A phenylalanine on a helix near the end of the target's chain is the landmark of this site. It is large, greasy and aromatic, and much of the binder's surface gathers around it. The target is 2-C-methyl-D-erythritol 4-phosphate cytidylyltransferase from Bacteroidia, an enzyme of the pathway that many bacteria use to make isoprenoid building blocks. The binder is a small helical protein of 76 residues.

Target sequence: MKKYAIIVAGGSGTRMGSTTPKQFLDLAGKPILMHTIDAFYLANMDIDIIVVLPDNQKEYWNELCYTHEFTTPHRLTTGGKERYHSVKNGLKLTEPDSLVAVHDGVRPLVSIRIIHTAYKLAEEYGIAIPTITPIESVRMMEEPETVTVDRNRIRIIQTPQAFKTNILTEAYRQPYRKEFTDDASIVEYANHPITLFHGNEENIKITTLLDLKIAKTILLHQFESLLPL

Starting binder sequence: MSIHDELLQQLKDIAEKFGSTQDTNAPGLTKKDMLAIALAMYKEMLEKIGGSPSEEEFEKMFFKLAFELKREIILN

The landmark is the target's F223. Around it lie L219, L220 and L226, with the loop residues L227 and P228 just beyond. A second greasy patch is formed by the target's L42, M45 and I112. Charged residues sit among these: D38, K216 and E224, with K30 and H35 close by.

The binder meets this surface with two helices. From helix 3, F62, F63, A66 and F67 gather around F223, while I74 and L75 reach the patch at L42. E59 forms a salt bridge (a pairing of opposite charges) with the target's K216, and R71 forms another with D38. Helix 2 adds L39 against L227 and K43 against E224.

Everything here, structures and outcomes alike, is computed by a prediction model rather than measured, and real binding may differ. Each mutant is compared with the running best, which at first is the starting design.

## Mutant 1: R to L at position 71

This substitution replaces a long, positively charged side chain on the binder's helix 3 with a shorter, greasy one. The predicted loss is large, and the running best stays as it was. Before the change, R71 pairs with the target's D38 and lies against L42. Afterwards the model cannot settle on a placement for the binder, so no new contacts can be read. The likely reason is charge: leucine could still suit L42, but it offers nothing to D38.

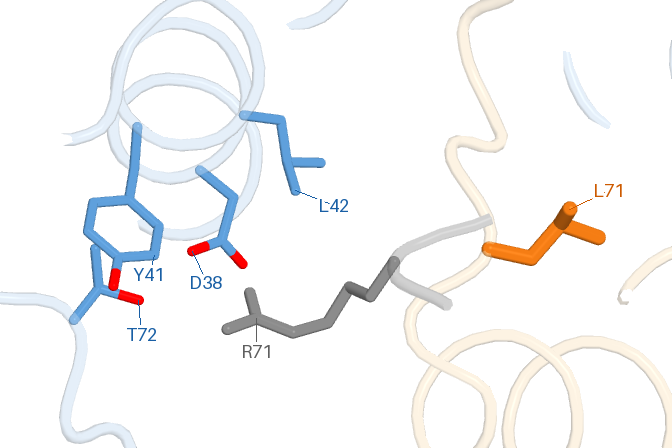
The R to L substitution at binder position 71, with the old side chain in gray, the new one in orange and the target's D38, Y41, L42 and T72 in blue. The close-ups each come from a single predicted structure, whose polar contacts are dashed; some don't hold up in repeat predictions, and the text doesn't count them.

## Mutant 2: E to Q at position 59 and L to R at position 75

Both substitutions are on helix 3, one near each end of the binding surface. Together they underperform the running best in silico by a wide margin, and neither is kept. E59 starts out in a salt bridge with the target's K216, and L75 nestles against L42 and M45. The mutant gives no dependable pose. Glutamine has no charge for K216, and arginine brings a charge to a greasy patch, so either change could plausibly hurt; the pair cannot say which matters more.

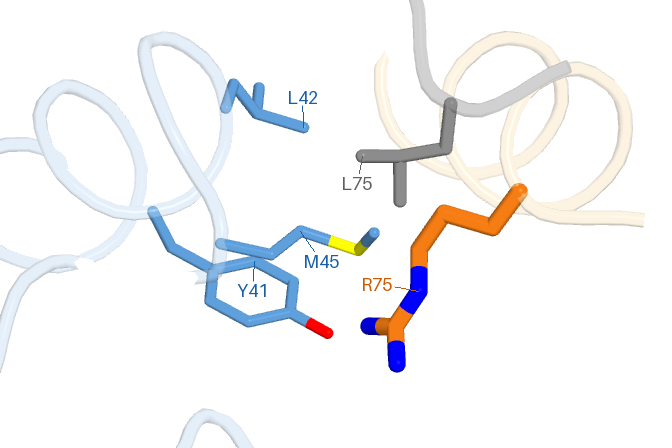
The L to R substitution at binder position 75, laid onto the earlier design's pose, near the target's Y41, L42 and M45.

## Mutant 3: L to Y at position 69

Here a leucine on helix 3 becomes a larger aromatic residue with a polar hydroxyl. The modelled interface deteriorates, though less severely than in the two mutants before, and the substitution is dropped. L69 is a marginal contact to begin with, only grazing the target's L226. With tyrosine, the binder's position becomes uncertain. Extra bulk at the edge of the contact surface may be the problem, but without a trustworthy pose this stays a guess.

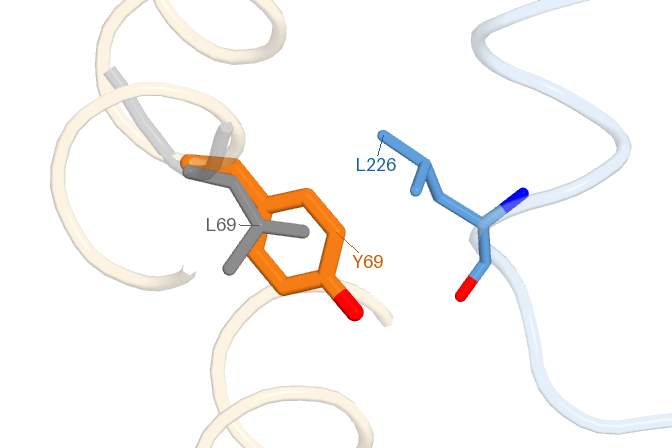
The L to Y substitution at binder position 69, beside the target's L226.

## Mutant 4: K to I at position 70

Position 70 is also on helix 3, between the landmark and the second greasy patch. Exchanging its lysine for isoleucine sends computed binding down, and the running best is unchanged. K70 lies along the target's L42 and F223, both greasy, so a greasy replacement might seem natural. Yet the model loses confidence in where the binder sits. Perhaps a long side chain with a polar end suits this spot better than a short, branched one.

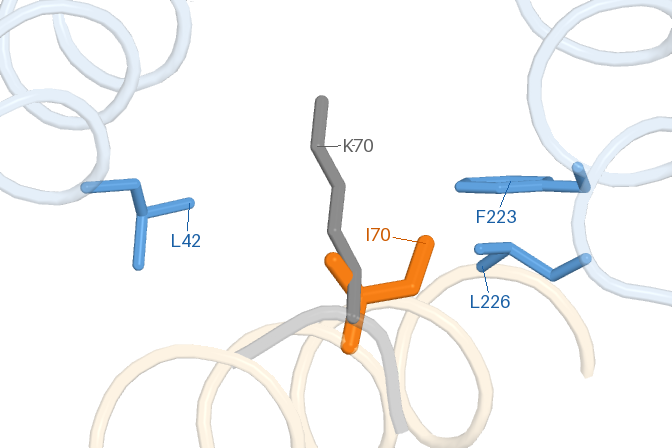
The K to I substitution at binder position 70, facing the target's L42, F223 and L226.

## Mutant 5: E to D at position 56 and K to Q at position 70

This mutant returns to position 70 with glutamine, and also shortens an acidic residue earlier in helix 3. It outperforms the running best in silico, so both substitutions are carried forward. Q70 touches the same target residues as the lysine did, L42 and F223. Glutamine is uncharged but still polar at its tip, which may sit more easily beside greasy neighbors. Position 56 has no steady contact with the target before or after. Since the two changes came together, the gain cannot be assigned to either.

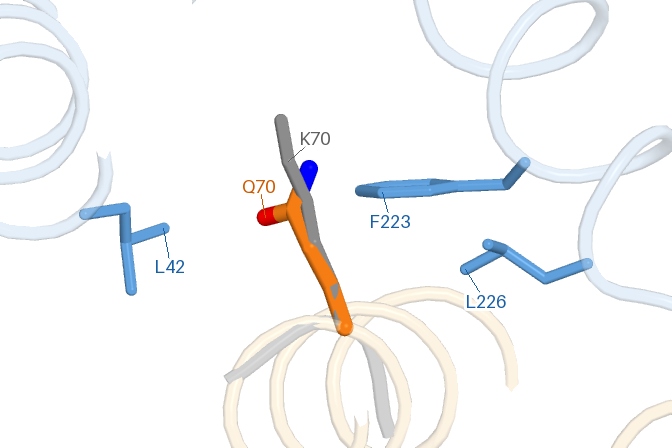
The K to Q substitution at binder position 70, with the target's L42, F223 and L226.

## Mutant 6: E to D at position 59 and I to Q at position 74

One substitution shortens the acid that faces the target's K216; the other puts a polar side chain where isoleucine meets L42 and I112. Together they are expected to hurt, and the running best stands. D59 keeps the salt bridge with K216 but no longer lies against it, consistent with its shorter reach. Q74 still touches both L42 and I112, so the contact list alone shows no fault there. A polar group against two greasy residues is a plausible cost, but the shares of the two changes remain unknown.

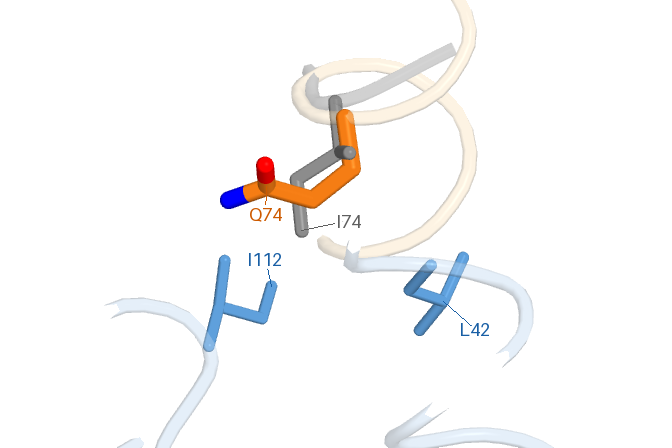
The I to Q substitution at binder position 74, against the target's L42 and I112.

## Mutant 7: K to D at position 43 and L to F at position 75

The first substitution reverses a charge on helix 2; the second enlarges a greasy residue near the end of helix 3. The result is a large predicted loss, and neither change is retained. In the running best, K43 rests against the target's E224 and L227, while L75 fits against L42 and M45. The model no longer places the mutant reliably. An aspartate near E224 would set two negative charges close together, a likely penalty, though the bulkier phenylalanine may contribute as well.

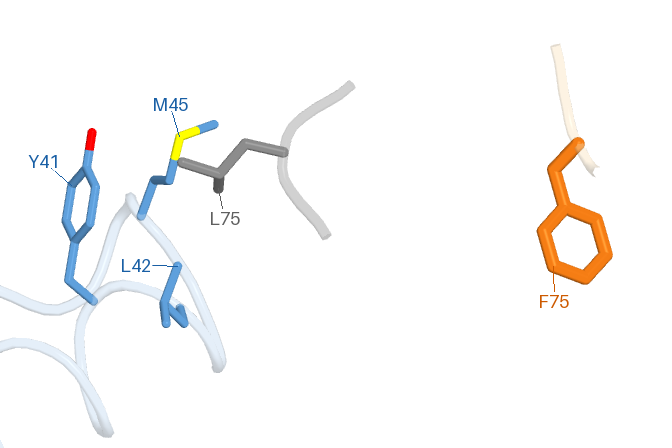
The L to F substitution at binder position 75, laid onto the earlier design's pose, near the target's Y41, L42 and M45.

## Mutant 8: A to V at position 36 and R to L at position 71

The leucine at position 71 appears again, now on the improved background and joined by a slightly larger residue on helix 2. Computed binding goes down sharply, and the running best holds. A36 sits against the target's P228, and R71 pairs with D38; neither contact can be traced in the mutant, whose pose is unsettled. The loss at position 71 agrees with the first mutant, where the same change stood alone. Whether valine at position 36 does any harm cannot be told.

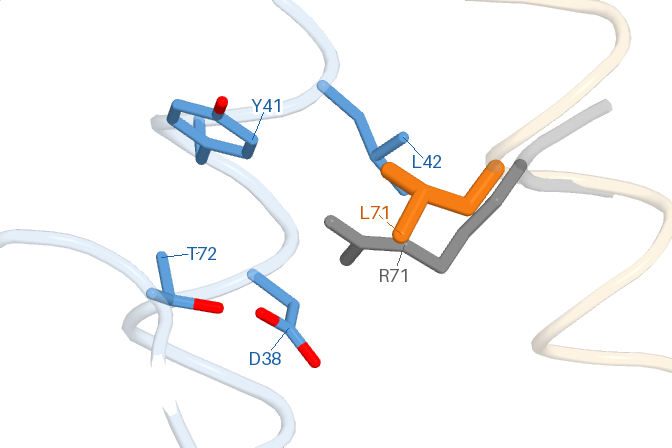
The R to L substitution at binder position 71 on the newer background, with the target's D38, Y41, L42 and T72.

## Mutant 9: F to P at position 67 and I to V at position 74

Position 67 lies in the middle of the binding stretch of helix 3, and proline takes the place of its phenylalanine; isoleucine 74 loses a little bulk. The modelled interface deteriorates greatly, and both substitutions are discarded. F67 had been in contact with the target's K30, H35 and F223, and I74 with L42 and I112. No reliable arrangement replaces them. Proline tends to disrupt helices and also removes the aromatic ring, so it is the likelier culprit, but the pair does not prove it.

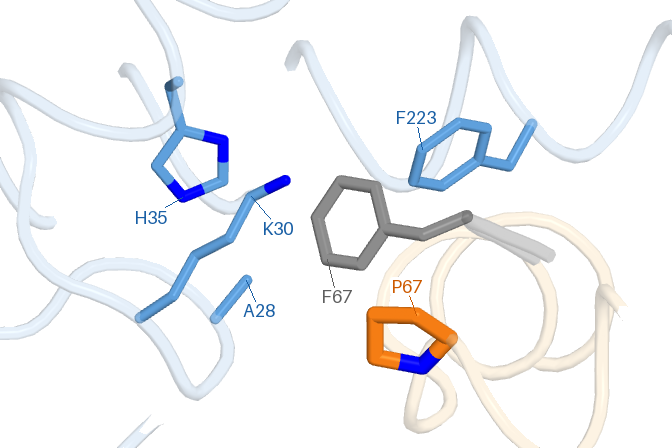
The F to P substitution at binder position 67, laid onto the earlier design's pose, with the target's A28, K30, H35 and F223.

## Mutant 10: K to Y at position 43

This single substitution on helix 2 trades a positive charge for an aromatic ring. It underperforms in silico, and lysine remains in the running best. K43 touches the target's E224 and L227; Y43 has no lasting contact with anything on the target. Elsewhere, the binder's L75 gains Y41 while I74 loses I112, which suggests a small shift of the whole binder. Losing a positive charge near E224 is a reasonable explanation.

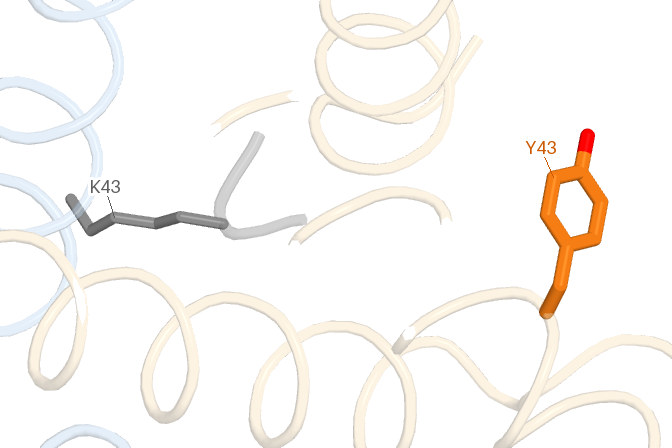
The K to Y substitution at binder position 43, shown with the old binder laid onto the new pose, where no target residue is close enough to be drawn.

## Mutant 11: F to A at position 63 and L to Y at position 69

Here a large aromatic side chain on helix 3 is cut back to a methyl group, and the tyrosine at position 69 returns. Computed binding goes down, and the running best is kept. F63 is among the best-connected residues of the binder, touching the target's A28, K216, L219, L220 and F223, while L69 now rests on L226. The mutant has no dependable pose. Alanine is too small to fill the space of a phenylalanine, but tyrosine 69 was already unfavorable alone, so the blame is shared at best.

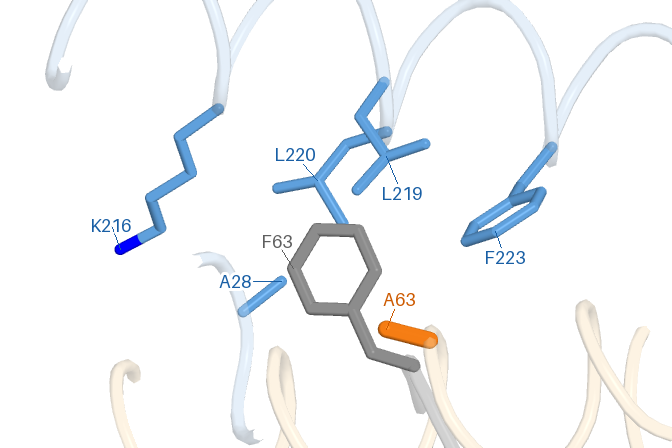
The F to A substitution at binder position 63, among the target's A28, K216, L219, L220 and F223.

## Mutant 12: F to L at position 67

Leucine is still greasy, so this substitution keeps that character at position 67 while removing the aromatic ring. The predicted loss is large, and phenylalanine stays. The original ring contacts the target's K30, H35 and F223; with leucine, the model cannot say with confidence where the binder lies. Because nothing else changes, the effect belongs to this position. The smaller, non-aromatic side chain probably fills the space less well beside F223.

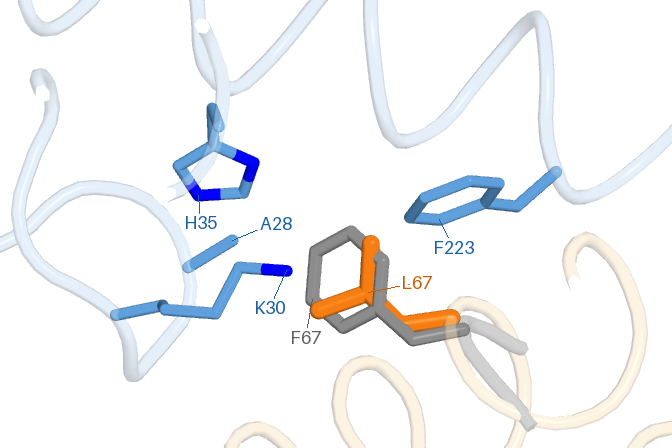
The F to L substitution at binder position 67, with the target's A28, K30, H35 and F223.

## Mutant 13: E to P at position 59 and A to V at position 66

Proline enters helix 3 at the position that pairs with the target's K216, and the small residue facing F223 grows by two methyl groups. This mutant is expected to hurt badly, and it is set aside. E59 loses its charge and A66 its small size, and the binder's placement becomes unclear. Proline may well disturb the helix, while valine may crowd F223. The two effects cannot be separated.

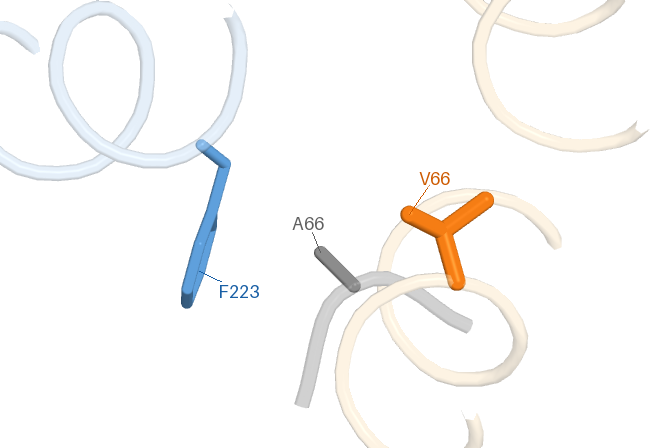
The A to V substitution at binder position 66, laid onto the earlier design's pose, facing the target's F223.

## Mutant 14: K to Q at position 32

Near the start of helix 2, a charged lysine becomes a neutral, polar glutamine. There is a large predicted gain, and the mutant becomes the running best. K32 had no steady partner on the target, and Q32 makes only light contact with L226 and L227. The greater change is next door: the binder's L35 now meets F223, L226 and L227. In exchange, L39 gives up L227 and K43 gives up E224. Removing a charge near the target's greasy tail may let helix 2 settle closer to it.

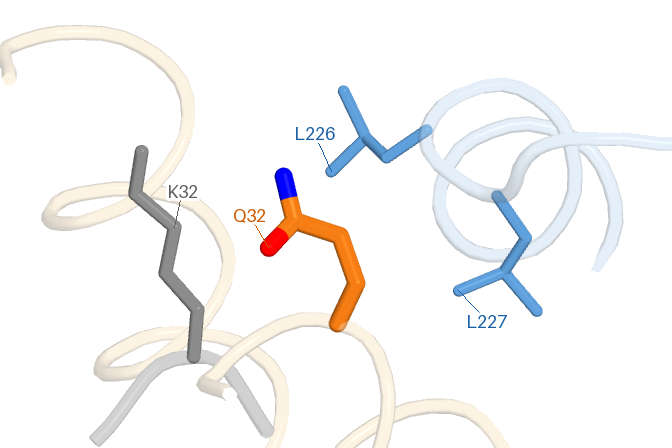
The K to Q substitution at binder position 32, shown with the old binder laid onto the new pose, near the target's L226 and L227.

## Mutant 15: L to E at position 46 and S to E at position 54

Two acids are introduced, one late in helix 2 and one at the start of helix 3. Computed binding goes up, and both substitutions join the running best. Neither position had a steady contact before. E46 now just reaches the target's L220, E54 reaches nothing, and L39 recovers its contact with L227. These contacts explain little. Replacing an exposed leucine with a charged residue may suit the binder itself, but that is only a possibility, and the credit cannot be divided.

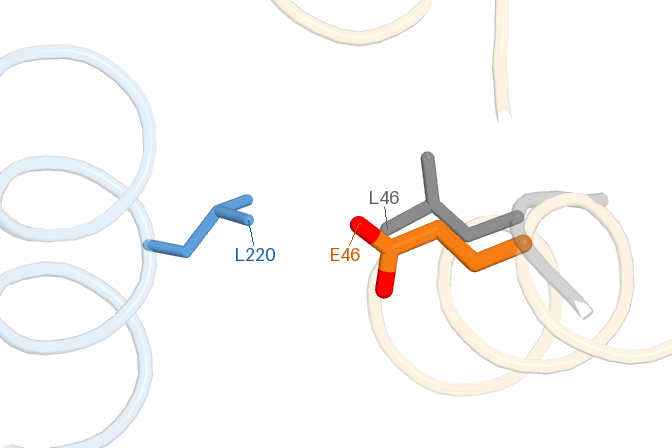
The L to E substitution at binder position 46, near the target's L220.

## Mutant 16: E to F at position 55 and E to M at position 68

Both substitutions on helix 3 remove a negative charge and add a greasy side chain. The modelled interface improves, and the pair is carried forward. Neither residue has a lasting contact with the target, before or after. Around them, E59 now lies against K216 as F63 lets go of L219. That exchange does not account for the gain, and the other contacts offer no better reason.

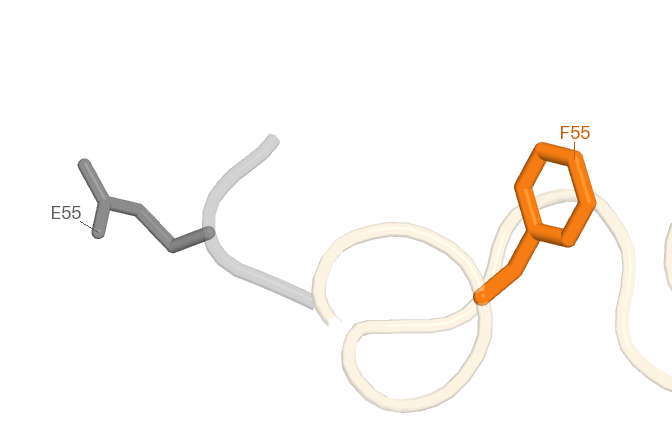
The E to F substitution at binder position 55, shown with the old binder laid onto the new pose, where no target residue is close enough to be drawn.

## The complete design

The last mutant is the overall best, with a large predicted gain over the starting design. It carries Q32, E46, E54, F55, D56, M68 and Q70, and the model is confident of its interface.

Final binder sequence: MSIHDELLQQLKDIAEKFGSTQDTNAPGLTKQDMLAIALAMYKEMEEKIGGSPEFDEFEKMFFKLAFMLQREIILN

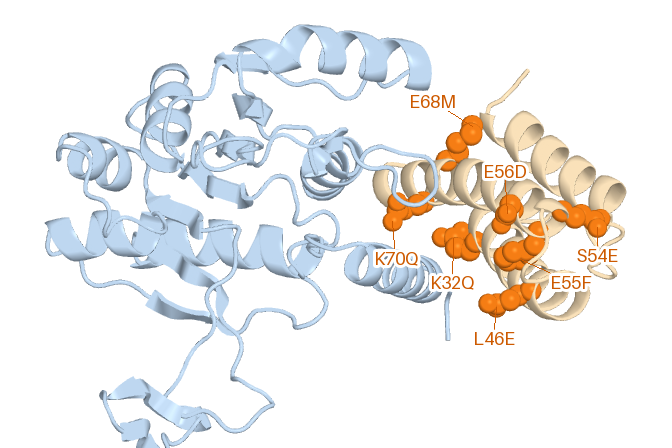
The whole final complex, with the target in pale blue, the binder in pale orange and the side chains that differ from the start as orange spheres.

## What this target wants from a binder

The predictions favor a helix 3 that presents aromatic rings to the target's F223. Position 67 is the clearest case: phenylalanine is strongly preferred, and even leucine alone is costly. F62 and F63 belong to the same cluster, though alanine at 63 was tried only alongside another unfavorable change. A66 faces F223 too, and may need to stay small.

Charge matters at the edges. R71, opposite the target's D38, should stay; its loss is costly by itself. E59 suits K216, and every replacement tried there came with a loss, but always in company. At position 43, lysine is favored over tyrosine, and aspartate appears only in a losing pair.

Toward the second patch, I74 and L75 meet L42, with I112 near the first and M45 near the second. Greasy side chains of their present size seem suitable, again with the doubt that comes from paired changes. Position 70, between the patches, tolerates glutamine and disfavors isoleucine, while position 69 disfavors tyrosine.

On helix 2, L35, A36 and L39 cover the target's tail around L226, L227 and P228. A neutral, polar residue at position 32 is strongly favored over lysine. What to avoid, then, is proline within helix 3, lost charge opposite D38, and a smaller side chain in place of F67. Finally, some predicted gains come with changes that hardly touch the target, so contacts alone do not tell the whole story.